Changing a nanobody against a winged helix protein

A glutamate stands out on one helix of the target, with a second glutamate beside it and an arginine a turn away. This charged patch, along with neighbouring strands and loops, forms the site on a winged helix DNA-binding domain-containing protein from Bacillales. All structures and binding effects here are predicted by computation, and none is measured.

Target sequence: MSDNLLDAIDDTIHAKARLGIMSLLMVHGECDFSFLRGELGLTEGNLGNHIRVLEEAAYIQVNKTFAGRRPKTICSPTQLGLDMFHQYIEGLEKIIQMARSMKKETE

Starting nanobody sequence: EVQLVESGGGLVQPGGSLRLSCTASGMSDNWINMGWYRQAPGNQRELAATIFKNGVTDYADSVKGRFTISRDKNTVYLQMNSLKPEDTAVYYCHLKERVDEWDSVDYWGQGTQVTVSS

Predicted structure:
Amino acid sequence: MSDNLLDAIDDTIHAKARLGIMSLLMVHGECDFSFLRGELGLTEGNLGNHIRVLEEAAYIQVNKTFAGRRPKTICSPTQLGLDMFHQYIEGLEKIIQMARSMKKETE
Amino acid sequence: EVQLVESGGGLVQPGGSLRLSCTASGMSDNWINMGWYRQAPGNQRELAATIFKNGVTDYADSVKGRFTISRDKNTVYLQMNSLKPEDTAVYYCHLKERVDEWDSVDYWGQGTQVTVSS
Repeated sequence: MSDNLLDAIDDTIHAKARLGIMSLLMVHGECDFSFLRGELGLTEGNLGNHIRVLEEAAYIQVNKTFAGRRPKTICSPTQLGLDMFHQYIEGLEKIIQMARSMKKETE
Repeated sequence: EVQLVESGGGLVQPGGSLRLSCTASGMSDNWINMGWYRQAPGNQRELAATIFKNGVTDYADSVKGRFTISRDKNTVYLQMNSLKPEDTAVYYCHLKERVDEWDSVDYWGQGTQVTVSS
């Protein structure tokens, strides 16, 4: 059976910004918009677009609340998001192992 | 105008079951997810279960395996089995709809009381 390297790569997560968002959510459980923007160095519009992609894929929940009079957007991963992130990481590990196996054969 | 009409709450003994329903009128094609949040006295409102437009479901850890959310058109149901006293709360129907590229609006029902007590 051929091993298609791209089969392990979840396009929803593989974008640089979305990988960053999902990674931060895995570490912190939930993150507000300002925290994500600051940590990832993204513009407000760019971050907003990536959050929308994750939300519509059902990888995250987005809850609007208030801190005093200011609206606050809080993101958290869904169970699907957690599962798909884990599978993404497992796929990367397989790619790394394949590369290391080829190097061992050459030595 | 979006309106959410809930039913199915009540008083039940531990280990019992209830089924909540919520029908959305005025719902647009741009909805994102629909489900149930709950609020016990003295606590913040928290997610219990939600279903996304693509059929994916998500649950709070405290209800996994006991609650099942499902949808038929503009109506969502929450089957609550093996109920525990800690499930006692007001359950609010929730609908999220997209209003533009990245903004959304949340609609809430009036809430239905679920009380689990011997």

Every change is made in the nanobody, whose binding loops are CDR1, CDR2 and CDR3. Numbering runs sequentially along each chain and follows no antibody scheme.

The first variant has methionine in place of Ile32 in CDR1 and alanine in place of Ser104 in CDR3. Ile32 rests against the target's Glu55, while Ser104 forms a backbone hydrogen bond with the target's Lys64. The predicted result is a large loss relative to the starting design. The variant cannot be placed reliably on the target, and neither change can be blamed individually.

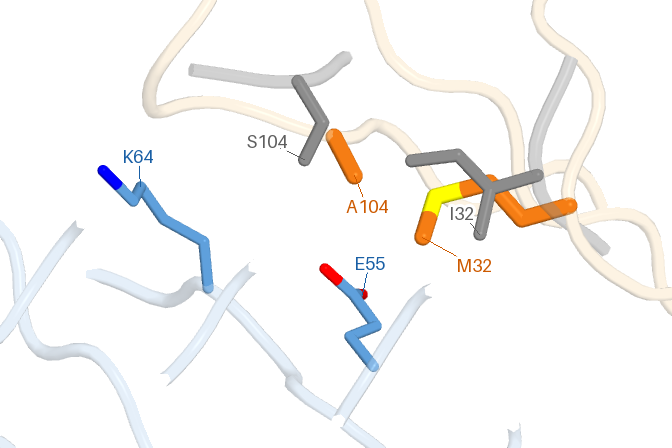
Methionine in place of Ile32 and alanine in place of Ser104, with old side chains gray, new ones orange and the target's Glu55 and Lys64 blue. Dashes in these pictures mark polar contacts in a single prediction; the text goes by what most predictions agree on, which may be fewer bonds.

Next comes leucine in place of Arg98 in CDR3. The arginine forms salt bridges with the target's Glu55 and Glu56, and lies against its like-charged Arg52. This variant is predicted to bind far less strongly, with no dependable binding position. Pairing with the acidic helix probably matters more than relieving any repulsion between the arginines.

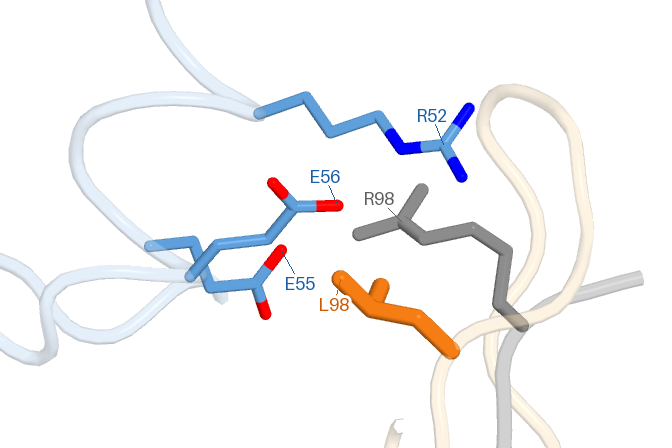
Leucine in place of Arg98, with the target's Arg52, Glu55 and Glu56.

With asparagine in place of Asp58, the change falls on a CDR2 residue that touches the target's Thr78 and hydrogen bonds to the backbone of its Gln79. Predicted affinity rises sharply, and this becomes the best design so far. Asn58 stays against Thr78 but now bonds to the target's Gln61, which also gains a hydrogen bond from the nanobody's Thr50 and contact with its Leu47. The nanobody's Ile32 reaches the target's Glu56, while its Asn33 and Arg98 lose their links to the target's Gln61 and Glu55, respectively. A neutral amide can both donate and accept hydrogen bonds, which may suit this uncharged strand surface better than an acid does.

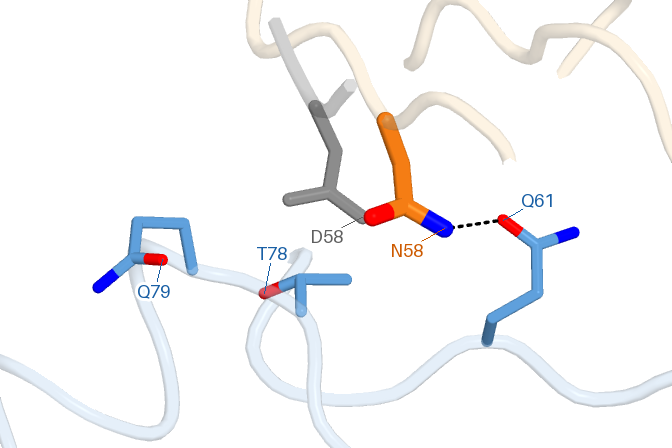
Asparagine in place of Asp58, with the target's Gln61, Thr78 and Gln79.

Histidine in place of Lys96 alters a CDR3 residue that forms a salt bridge with the target's Glu55 and a hydrogen bond to its Val62 backbone. The modelled complex stays about as strong, and the change is set aside. His96 and the nanobody's Asn33 both hydrogen bond to Glu55, and framework Tyr37 shifts from the target's Asn63 to its Lys64. These contacts seem to make up for the lost ones.

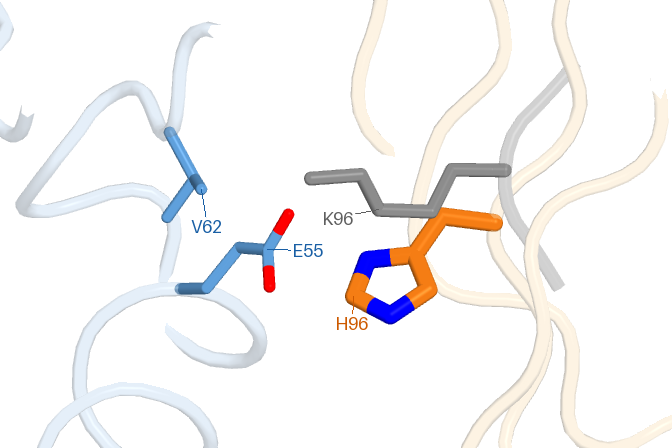
Histidine in place of Lys96, with the target's Glu55 and Val62.

Glutamine in place of Asn54 lengthens a CDR2 side chain that only grazes the target's Glu56, Ala57 and Ala58. The predicted interaction is neither stronger nor weaker, so Asn54 stays. Gln54 reaches the backbone of Glu56 with a hydrogen bond, which apparently adds little alone.

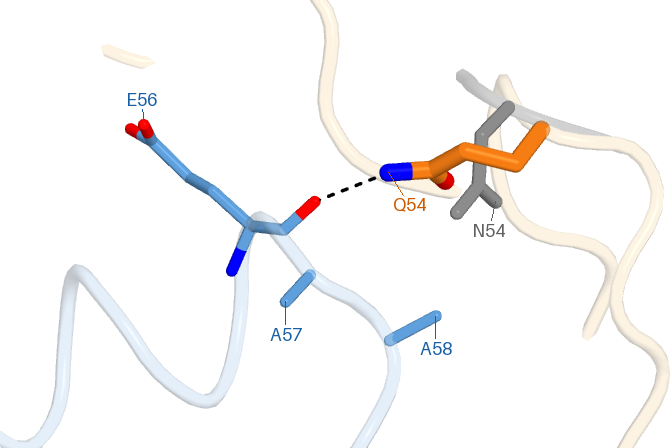
Glutamine in place of Asn54, with the target's Glu56, Ala57 and Ala58.

Aspartate in place of Asn30 puts a charge on a CDR1 position with no lasting target contact. The computed result is parity with the best design so far, and the change is dropped. Asp30 also stays clear of the target, and the nanobody's Ile32 loses touch with the target's Glu56 at no evident cost.

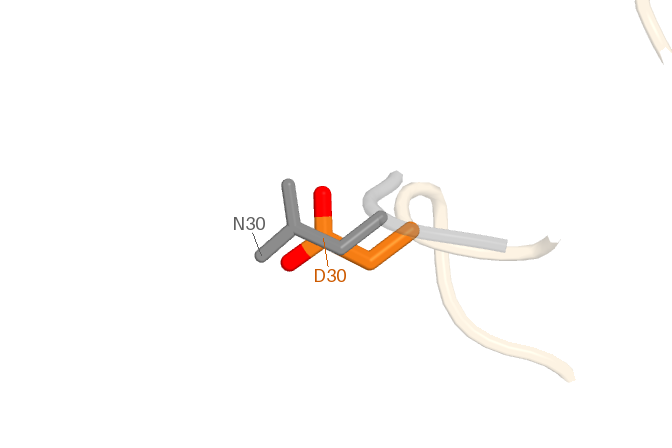
Aspartate in place of Asn30, with no target residue near enough to draw.

Another variant has isoleucine in place of Phe52, whose ring in CDR2 lies against the target's Glu55, Ala58 and Thr78. It is predicted to bind far less strongly, and no convincing arrangement of the complex emerges. A smaller, branched side chain probably cannot cover the surface that the flat ring spans.

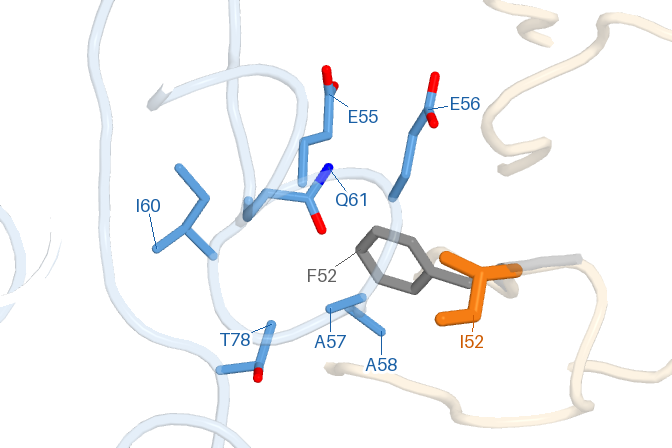
Isoleucine in place of Phe52, laid onto the earlier design's pose, with the target's Glu55, Glu56, Ala58, Thr78 and nearby residues.

Methionine in place of Lys96 revisits the residue that bonds to the target's Glu55 and Val62. Predicted affinity falls steeply. Met96 only skims those residues, and the nanobody's Tyr37 loses its hydrogen bond to the target's Asn63. Since histidine is tolerated here, the likely requirement is a hydrogen bond donor for Glu55, with a full positive charge being optional.

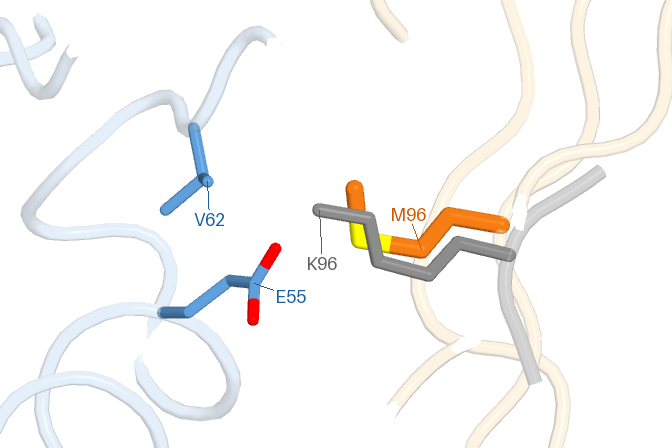
Methionine in place of Lys96, with the target's Glu55 and Val62.

The next variant combines glutamine in place of Asn54 with histidine in place of Lys96. Asn54 lies loosely by the target's Glu56, and Lys96 bonds to its Glu55 and Val62. The modelled complex strengthens, and both changes are carried forward. Gln54 bonds to the Glu56 backbone, while His96 and the nanobody's Asn33 bond to Glu55. In the framework, Tyr37 trades the target's Asn63 for its Lys64 backbone, and Arg45 gains a backbone hydrogen bond with the target's Thr65. The nanobody's Asn58 slips off the target's Thr78. Neither change helps noticeably alone, so the gain seems to need the pair, perhaps through a small resettling of the interface.

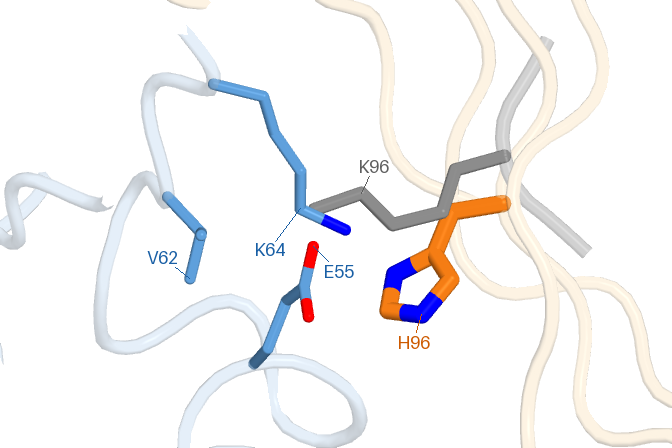
Histidine in place of Lys96, with the target's Glu55, Val62 and Lys64.

Valine in place of Ile32 trims the side chain resting on the target's Glu55 and Glu56. The predicted interaction is essentially unchanged, and Ile32 remains. Val32 touches both glutamates, suggesting that a smaller branched residue suffices. Elsewhere, the nanobody's His96 gains a hydrogen bond to the target's Lys64, and its Asn33 loses the one to Glu55.

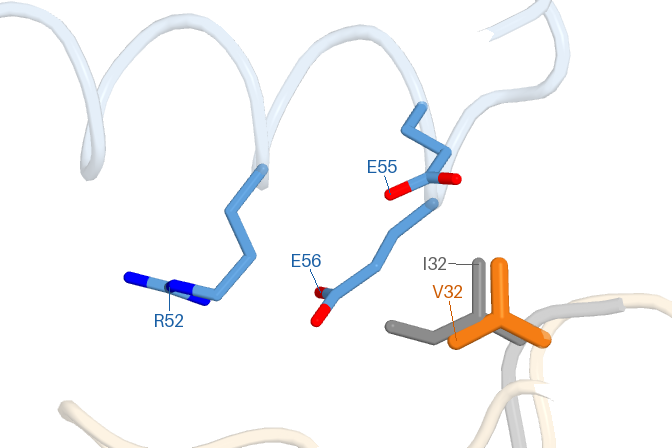
Valine in place of Ile32, with the target's Arg52, Glu55 and Glu56.

Aspartate in place of Trp102 replaces a bulky CDR3 residue that just brushes the target's Asn49 and Arg52. The predicted result is a gain, making this the best design so far. Asp102 forms a backbone hydrogen bond with Arg52. A small acid may suit the arginine's surroundings better than an underused aromatic ring, although no salt bridge appears.

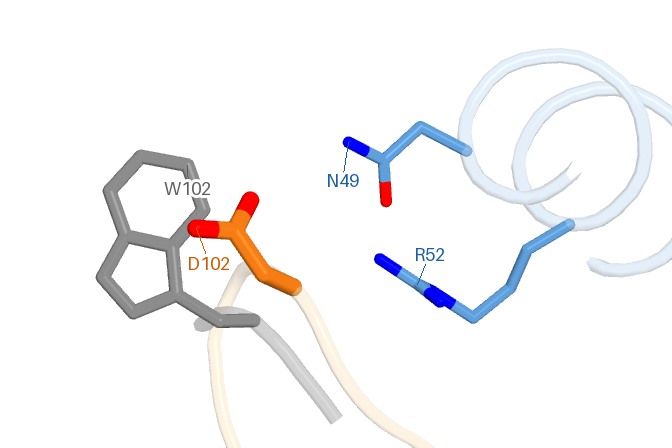
Aspartate in place of Trp102, with the target's Asn49 and Arg52.

Next door, aspartate in place of Glu101 shortens a residue that has its own backbone hydrogen bond with the target's Arg52. The variant is predicted to bind about as strongly and is not kept. Asp101 holds no regular contact with the target, so that bond looks dispensable here.

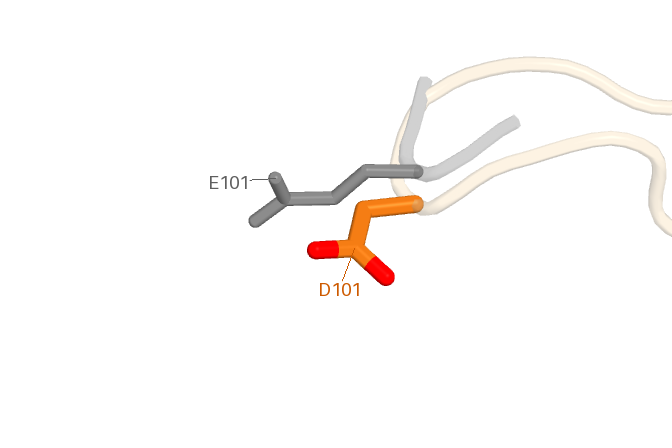
Aspartate in place of Glu101, with no target residue within drawing range.

Aspartate in place of Asn30 is now tried on the updated design, where the asparagine still stands apart from the target. Predicted affinity holds steady, and Asn30 stays. The aspartate again finds no partner, consistent with a position outside the interface.

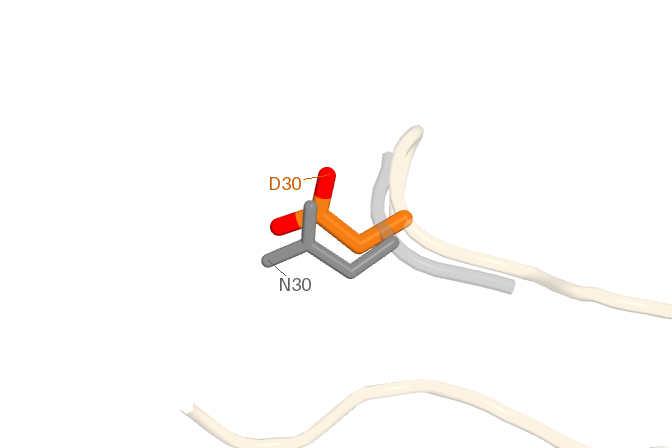
Aspartate in place of Asn30, with no target residue close enough to show.

Leucine in place of Thr57 changes a CDR2 residue that makes no sustained target contact. The modelled complex is about as stable as before, and the change is left behind. Leu57 does not engage the target either. The nanobody's Phe52 and Arg98 settle against the target's Gln61 and Glu56, respectively, without apparent benefit.

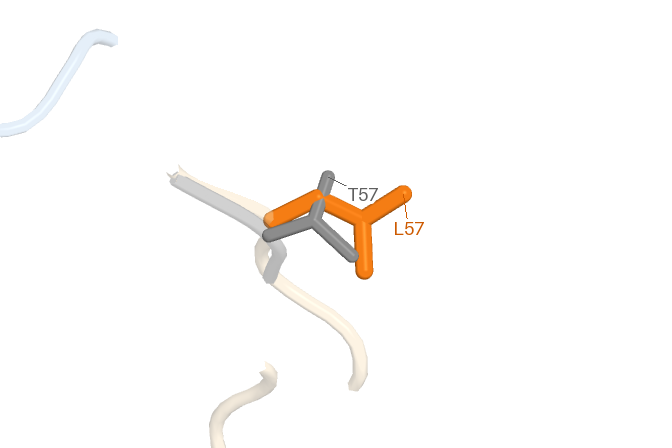
Leucine in place of Thr57, with no target residue nearby to draw.

Tryptophan in place of Val56 enlarges a CDR2 side chain that sits against the target's Ala58 and Leu80. The predicted interaction becomes far weaker. Trp56 touches the same residues, but the nanobody's Asn58 no longer lies snugly against the target's Gln61. The large ring may displace its neighbours, though the contacts only partly explain so large a loss.

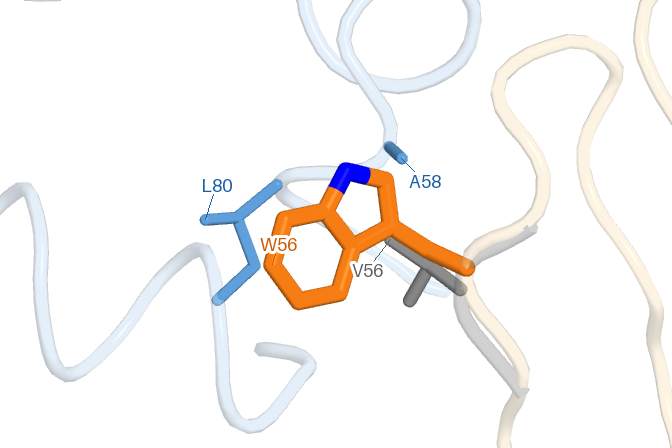
Tryptophan in place of Val56, with the target's Ala58 and Leu80.

Aspartate in place of Thr50 alters a CDR2 residue that both rests on the target's Gln61 and hydrogen bonds to it. The predicted result is a large loss, and the variant's placement becomes uncertain. As at the nanobody's position 58, an acid seems poorly suited here, perhaps because it sheds water without finding a countercharge.

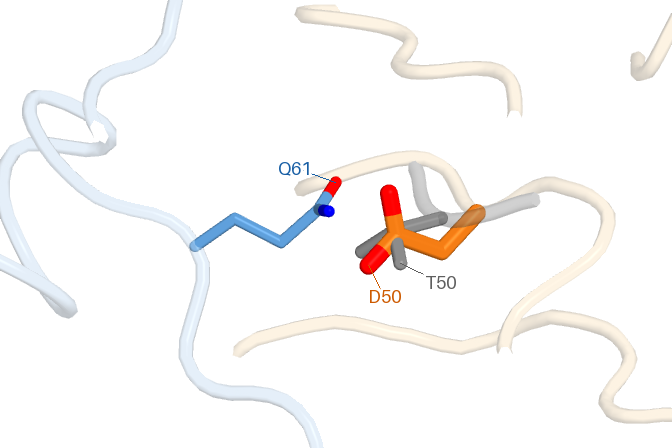
Aspartate in place of Thr50, with the target's Gln61.

Tryptophan in place of Asp103 changes a CDR3 residue in only glancing contact with the target's Arg52. The variant is predicted to bind about as strongly and is not adopted. Trp103 makes no persistent contact, so its bulk probably goes unused.

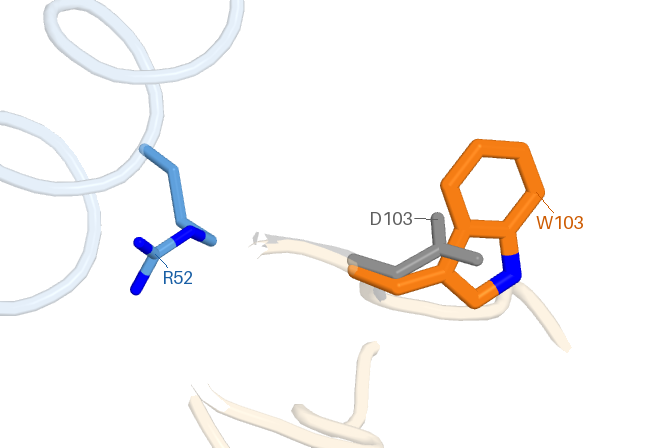
Tryptophan in place of Asp103, with the target's Arg52.

The best design overall has glutamine in place of Asn54, asparagine in place of Asp58, histidine in place of Lys96 and aspartate in place of Trp102. It is predicted to bind far better than the starting design, and its interface is modelled with confidence.

Final nanobody sequence: EVQLVESGGGLVQPGGSLRLSCTASGMSDNWINMGWYRQAPGNQRELAATIFKQGVTNYADSVKGRFTISRDKNTVYLQMNSLKPEDTAVYYCHLHERVDEDDSVDYWGQGTQVTVSS

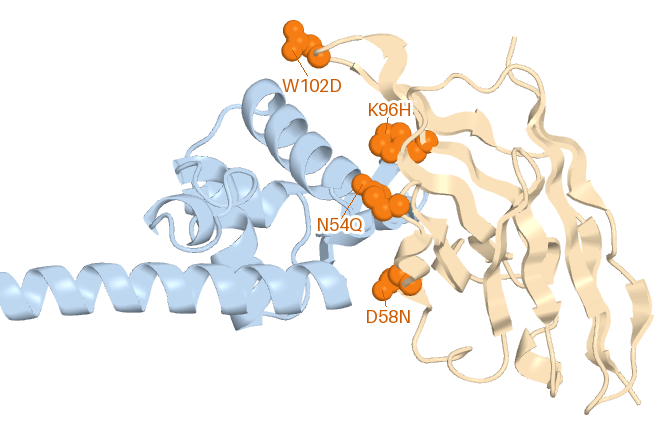
The whole final complex, with the target pale blue, the nanobody pale orange and side chains that differ from the start as orange spheres.

For this target, the predictions favor neutral hydrogen bonding residues around its Gln61, supplied by the nanobody's Thr50 and Asn58. Against the target's Ala58, they favor an aromatic ring at nanobody position 52, which also covers the target's Thr78, and a compact hydrophobic residue at position 56, which also meets its Leu80. The acidic pair, Glu55 and Glu56, is best served by arginine at nanobody position 98 and a hydrogen bond donor at 96, ideally histidine together with glutamine at 54. Near the target's Arg52, aspartate is preferred to tryptophan at nanobody position 102.

On the nanobody, positions 30, 57, 101 and 103 tolerate the changes tried, and position 32 accepts valine as well as isoleucine. The predictions argue against acids at 50 and 58, nonpolar residues at 96 and 98, loss of the ring at 52, and great bulk at 56.